# A helical minibinder against a rhodanese domain-containing protein

The starting design was a 64-residue minibinder that laid its second and third helices against a helical surface of a rhodanese domain-containing protein from Calyptratae. All structures and binding effects described here were computed, not measured.

Target sequence: MFPFRLSFPFWILLLIVASWAFAQDTLLEDKNLATYEEVKDIPNHPEKYLIDVRSRELVEKDGVIPGSIIIPFMELEKALMMNDKEFNMKYGREKPPRDAVVIFSCLGGQYAQMGSDLARKHGWEKAKPYLGSWLEWSKREGLD

Starting binder: SLEELIRYLRRLIREARGHPERTRNQLEDLLAVAEHMKEHGDDSPVLRELIAERAHAVERYMNQ

On binder helix 2, D29, L30, V33 and H36 covered a hydrophobic patch formed by target F73, M74, Y111 and M114. On helix 3, V46, L47 and L50 lay along target D117, L118, K121 and H122, while E53 and R54 formed salt bridges with target K121 and D117, respectively. In the connecting loop, binder D42 paired with target K78, and S44 hydrogen-bonded to target E77.

Each candidate was made from, and compared with, the best design up to that point, called the parent sequence.

## The hydrophobic patch and its neighbours

The V33I/R54K candidate was predicted to bind more strongly than the starting design. Binder I33 kept valine's contacts with target F73, M74 and Y111, K54 still touched target M114 and bridged to D117, and binder L50 gained contact with M114. Isoleucine's extra carbon may have filled the patch better, though neither replacement was tested alone. Both were carried forward.

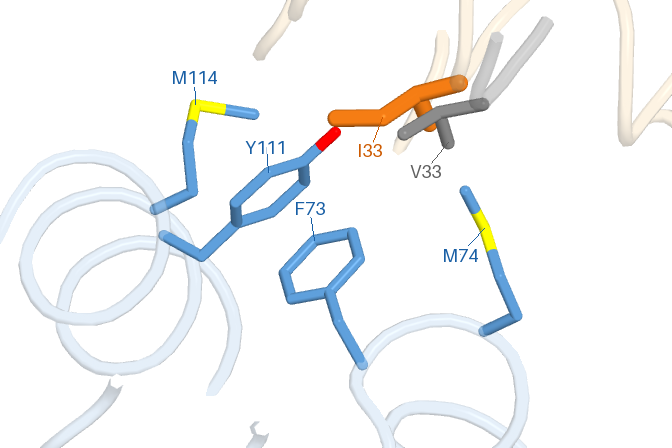
V33I beside target F73, M74, Y111 and M114, with the old side chain gray, the new one orange and target residues blue. Throughout, dashed lines are the polar contacts of just the one model drawn; the text counts only contacts that most of the models share.

Computed affinity after I33V and L47A stood far below that of the parent sequence. Binder I33 had covered the patch and L47 had rested on target L118, but the candidate could not be placed reliably. Trimming both helices probably removed too much nonpolar surface.

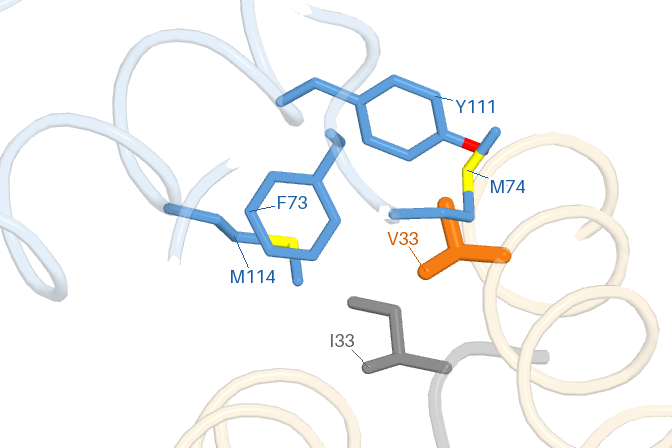
I33V with target F73, M74, Y111 and M114.

For I33V with V46E, the model returned severely impaired binding and no dependable pose. Binder V46 had lain against target K121 and H122. Glutamate can pair with lysine, but this site may have needed nonpolar contact, and the shorter residue at 33 could also have contributed.

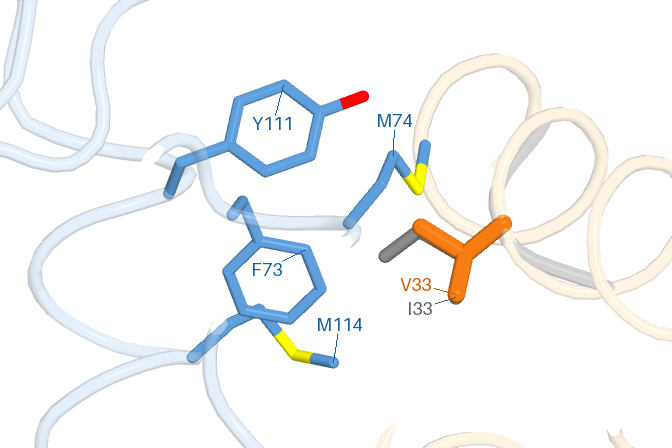
I33V laid onto the parent's pose, near target F73, M74, Y111 and M114.

Our model suggested that D29T, H36Y and V58A together enhanced recognition of the target. On helix 2, T29 touched target Q110 as well as Y111, and Y36 took over histidine's contact with target M74. Binder position 58 made no lasting contact before or after. Elsewhere, binder I33 reached target M114 and E49 bridged to target K121, while D42 lost its bridge to target K78. Removing a charge beside an aromatic ring may have helped, but the effects were not separated. This candidate became the parent sequence.

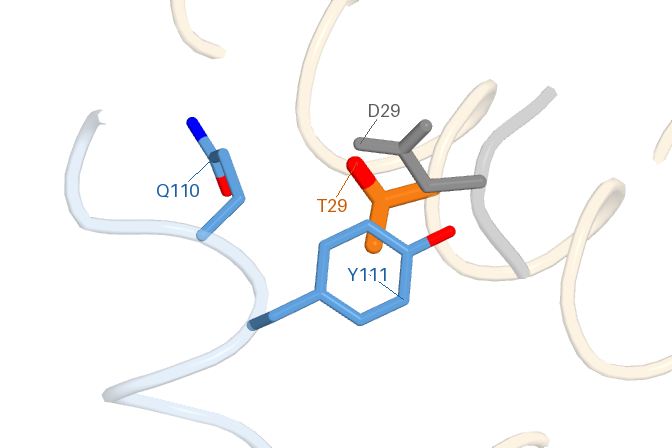
D29T with target Q110 and Y111.

The N25S/I33V/K54R candidate was expected to bind far more weakly than the parent sequence. Binder S25 hydrogen-bonded to target Q110, which asparagine had only grazed, and R54 kept the bridge to target D117. However, V33 lost target M74 and Y111, suggesting that the new hydrogen bond could not make up for poorer coverage of the patch.

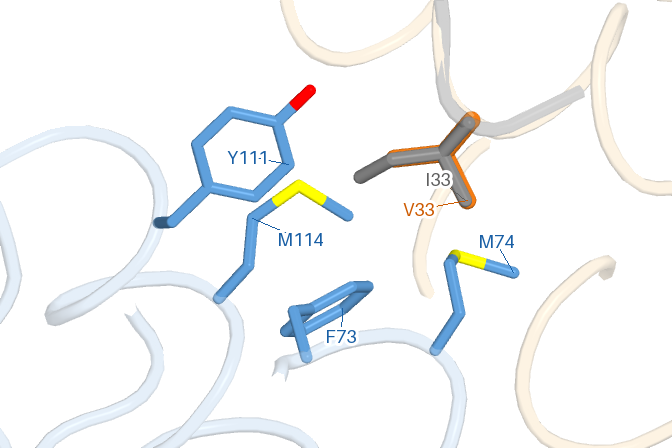
I33V among target F73, M74, Y111 and M114.

Predicted affinity after N25I, I33F and I51V fell far below that of the parent sequence. Binder positions 25 and 51 still only brushed target Q110 and M114. F33 lost target M74, and binder E49 lost its salt bridge. The rigid ring may have fitted the patch less well than branched isoleucine.

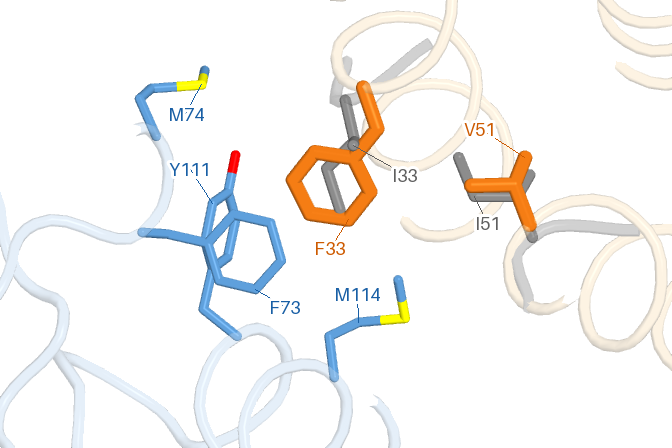
I33F and I51V with target F73, M74, Y111 and M114.

## The loop and the flanking helices

For S44G with K54I, the model gave greatly impaired binding in a different pose. Binder G44 lacked serine's hydrogen bond to target E77, and I54, unable to form the bridge to target D117, lay against target L13, I16 and V17. The lost polar pairs had plausibly helped to fix the binder's position.

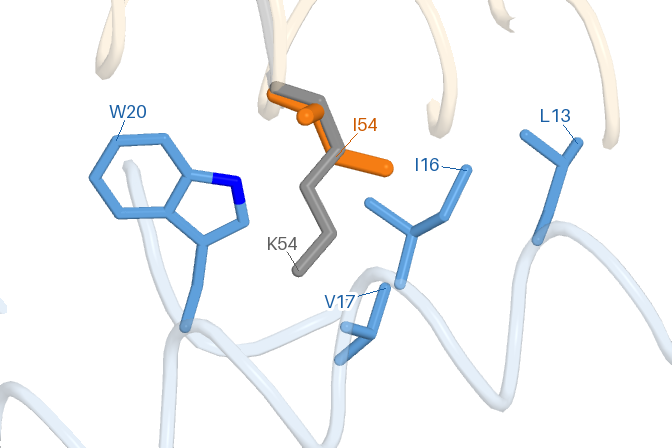
K54I with target L13, I16, V17 and W20, the old binder laid onto the new pose.

Our model suggested that I33V with V46R strongly hindered recognition, leaving no trustworthy pose. In the parent's arrangement, binder R46 would have put a positive charge where valine met target K121 and H122. Its effect could not be separated from that of I33V in the patch.

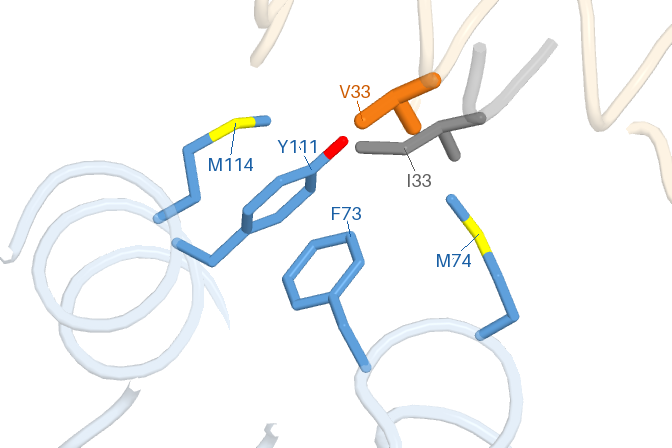
I33V and the target residues F73, M74, Y111 and M114.

The T29V/Y36E/S44D candidate was predicted to bind much more weakly than the parent sequence. Binder positions 29 and 36 kept their partners, but D44 put a negative charge beside target E77, where serine had made a hydrogen bond. Repulsion was a likely contributor, perhaps alongside the cost of holding glutamate against target M74.

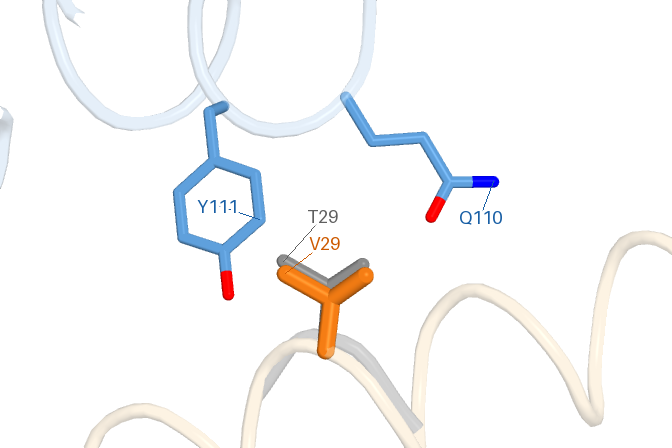
T29V with target Q110 and Y111.

Modelled affinity after I33V, Y36I and L50T stood far below that of the parent sequence, and the pose was uncertain. Binder I33 and Y36 had covered the patch, and L50 had spanned target M114, D117 and L118. Smaller side chains at all three sites probably left both helices poorly seated.

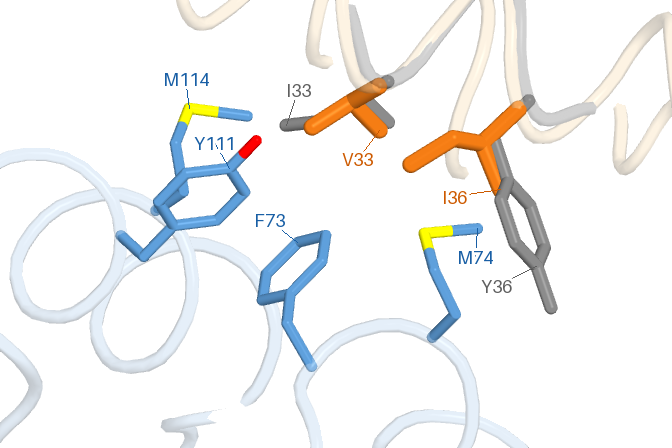
I33V and Y36I laid onto the parent's pose, with target F73, M74, Y111 and M114.

## Helix 3 and the surface around target K121

For V46A alone, the model returned impaired binding. Binder V46 had rested on target K121 and H122, whereas alanine only skimmed them and E77. Valine's additional methyl groups apparently supplied useful contact.

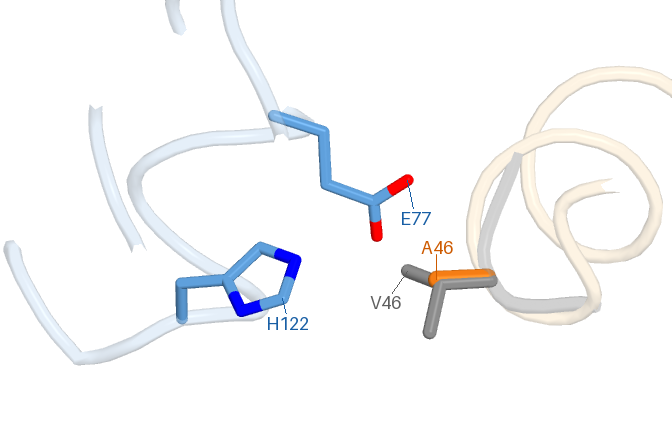
V46A near target E77 and H122, the old binder laid onto the new pose.

Our model suggested that E53R hindered recognition of the target. The salt bridge from binder E53 to target K121 gave way to neighbouring positive charges, and binder E49 lost its bridge too. This pointed to a preference for acidic residues opposite that lysine.

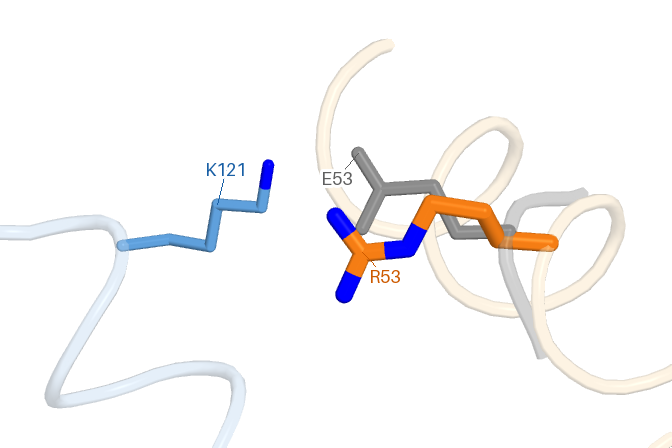
E53R beside target K121.

The T29V/E49P/L50Y candidate was expected to bind far more weakly than the parent sequence and had no reliable placement. Binder V29 lacked threonine's hydroxyl near target Q110 and Y111. P49 removed a partner of target K121 and may have distorted helix 3, while Y50 may have been too bulky for leucine's site.

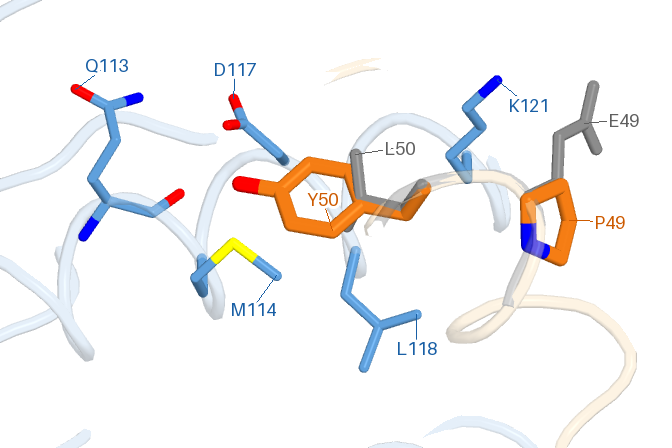
L50Y and E49P laid onto the parent's pose, with target Q113, M114, D117, L118 and K121.

Computed affinity after Q26S and L50F lay far below that of the parent sequence, again without a dependable pose. Binder Q26 had only grazed target Q110, whereas L50 had sat among target M114, D117 and L118. A poorly fitting ring at 50 was therefore the likelier cause, though it was not isolated.

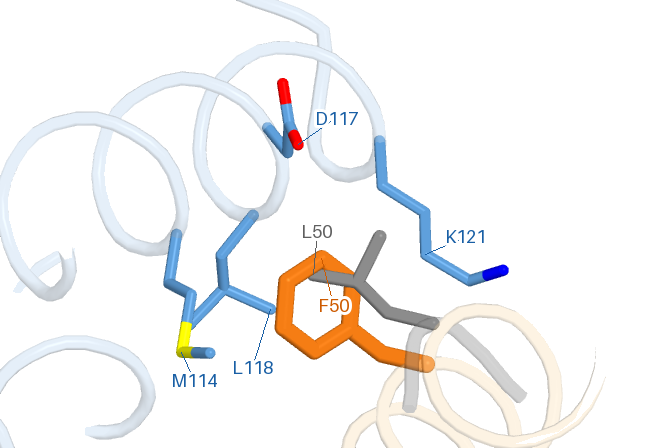
L50F with target M114, D117, L118 and K121.

For Y36H with K54H, the model gave essentially unaltered binding, and the parent sequence was retained. Binder H36 still met target M74. H54 exchanged the salt bridge to target D117 for a hydrogen bond and touched M114, suggesting that another polar partner could serve there.

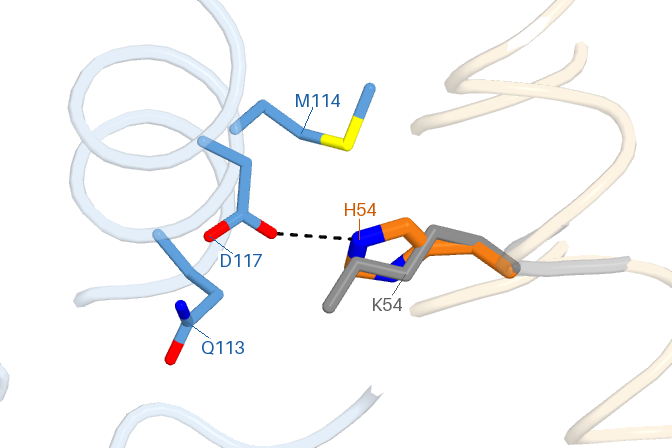
K54H near target Q113, M114 and D117, the old binder laid onto the new pose.

Our model suggested that L47V with L50R severely hindered recognition, and it could not place the binder confidently. In the parent, L47 touched target F73 and L50 lay against M114, D117 and L118. Valine shortened the reach at 47, and burying arginine at 50 may have cost more than pairing with target D117 could repay.

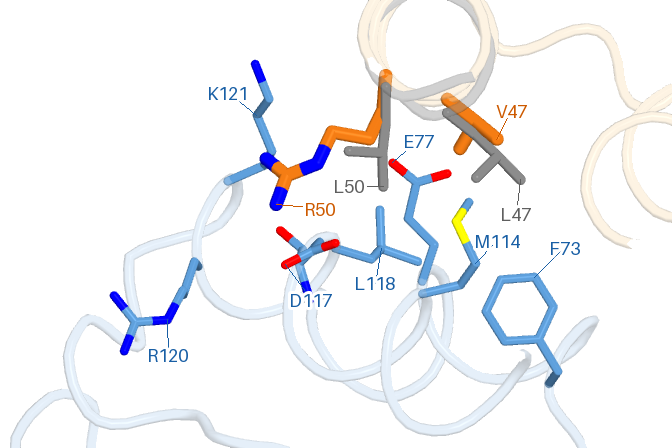
L50R and L47V laid onto the parent's pose, with target residues including F73, M114, D117 and L118.

## Around target M114 and the interface rim

The I33M candidate was predicted to bind more weakly than the parent sequence. Binder M33 kept target F73, Y111 and M114 but lost M74, and binder E49 lost its bridge to target K121. Since methionine is also hydrophobic, isoleucine's branched, less flexible shape seemed to matter.

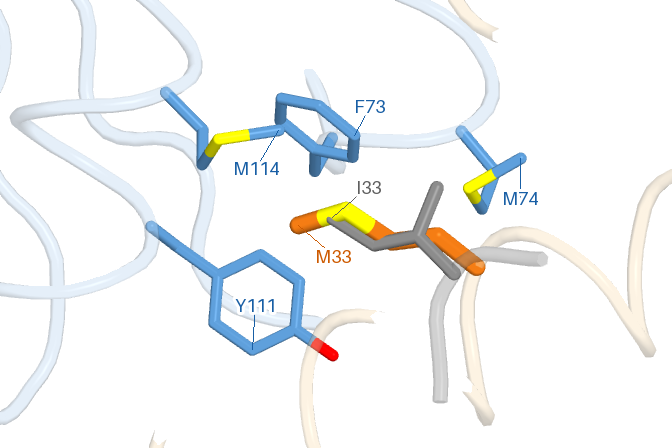
I33M with target F73, M74, Y111 and M114.

Predicted affinity after Q26M stood above that of the parent sequence. Where glutamine on binder helix 2 had scarcely reached target Q110, methionine lay across Q110, Q113 and M114. Binder N25 also settled against target Q110, L50 against K121 and K54 against M114. The flexible nonpolar chain probably extended the buried surface, and the replacement was carried forward.

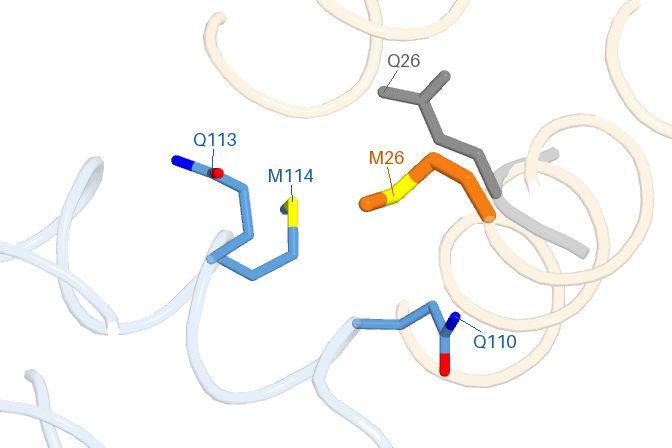
Q26M with target Q110, Q113 and M114.

For V46I, the model returned about the same binding as for the parent sequence. Binder I46 met target K121 and H122 just as valine had, so the extra carbon seemed tolerated without finding a new partner. V46 was retained.

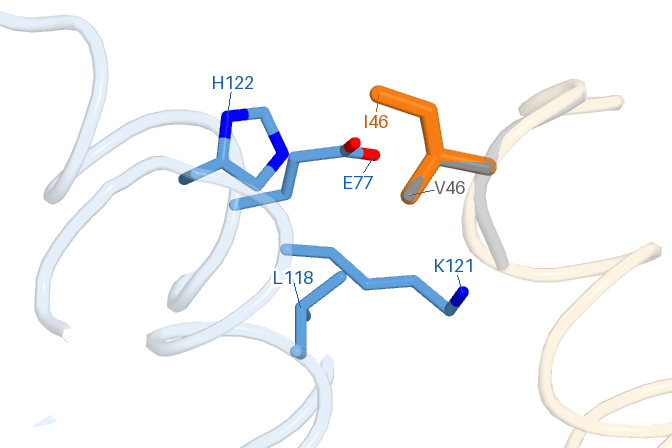
V46I near target E77, L118, K121 and H122, the old binder laid onto the new pose.

## The whole interface

The best design carried Q26M, D29T, V33I, H36Y, R54K and V58A. It was predicted to bind far better than the starting design, with a confidently modelled interface.

Final binder: SLEELIRYLRRLIREARGHPERTRNMLETLLAIAEYMKEHGDDSPVLRELIAEKAHAAERYMNQ

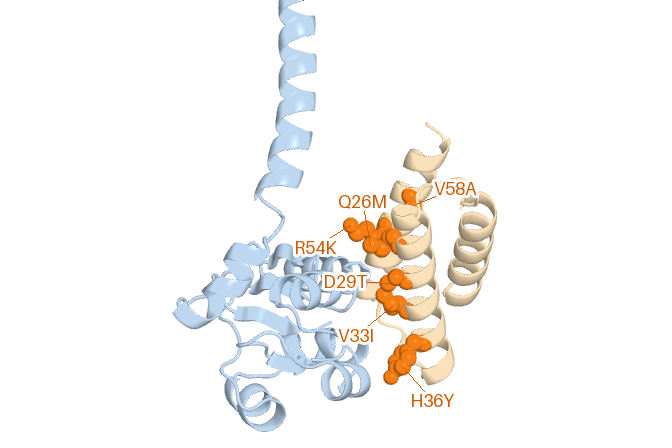
The final complex, with the target pale blue, the binder pale orange and side chains that differ from the start as orange spheres.

The predictions favored a nonpolar binder face over target F73, M74, Y111, M114 and L118. On helix 2, this meant isoleucine at 33 and methionine at 26, supported by T29, L30 and a ring at 36. On helix 3, it meant valine or isoleucine at 46 and leucines at 47 and 50, although those leucines were only changed alongside other residues. Around this core, the predictions favored matched polar partners: binder S44 for target E77, binder E49 and E53 for target K121, and lysine or possibly histidine at 54 for target D117.

Single replacements argued against methionine at binder position 33, alanine at 46 and arginine at 53. With less certainty, combined replacements argued against valine or phenylalanine at 33, an acid at 44, a charge at 46, a shorter chain at 47, aromatic or polar residues at 50, and losing the polar contacts at 44 and 54 together.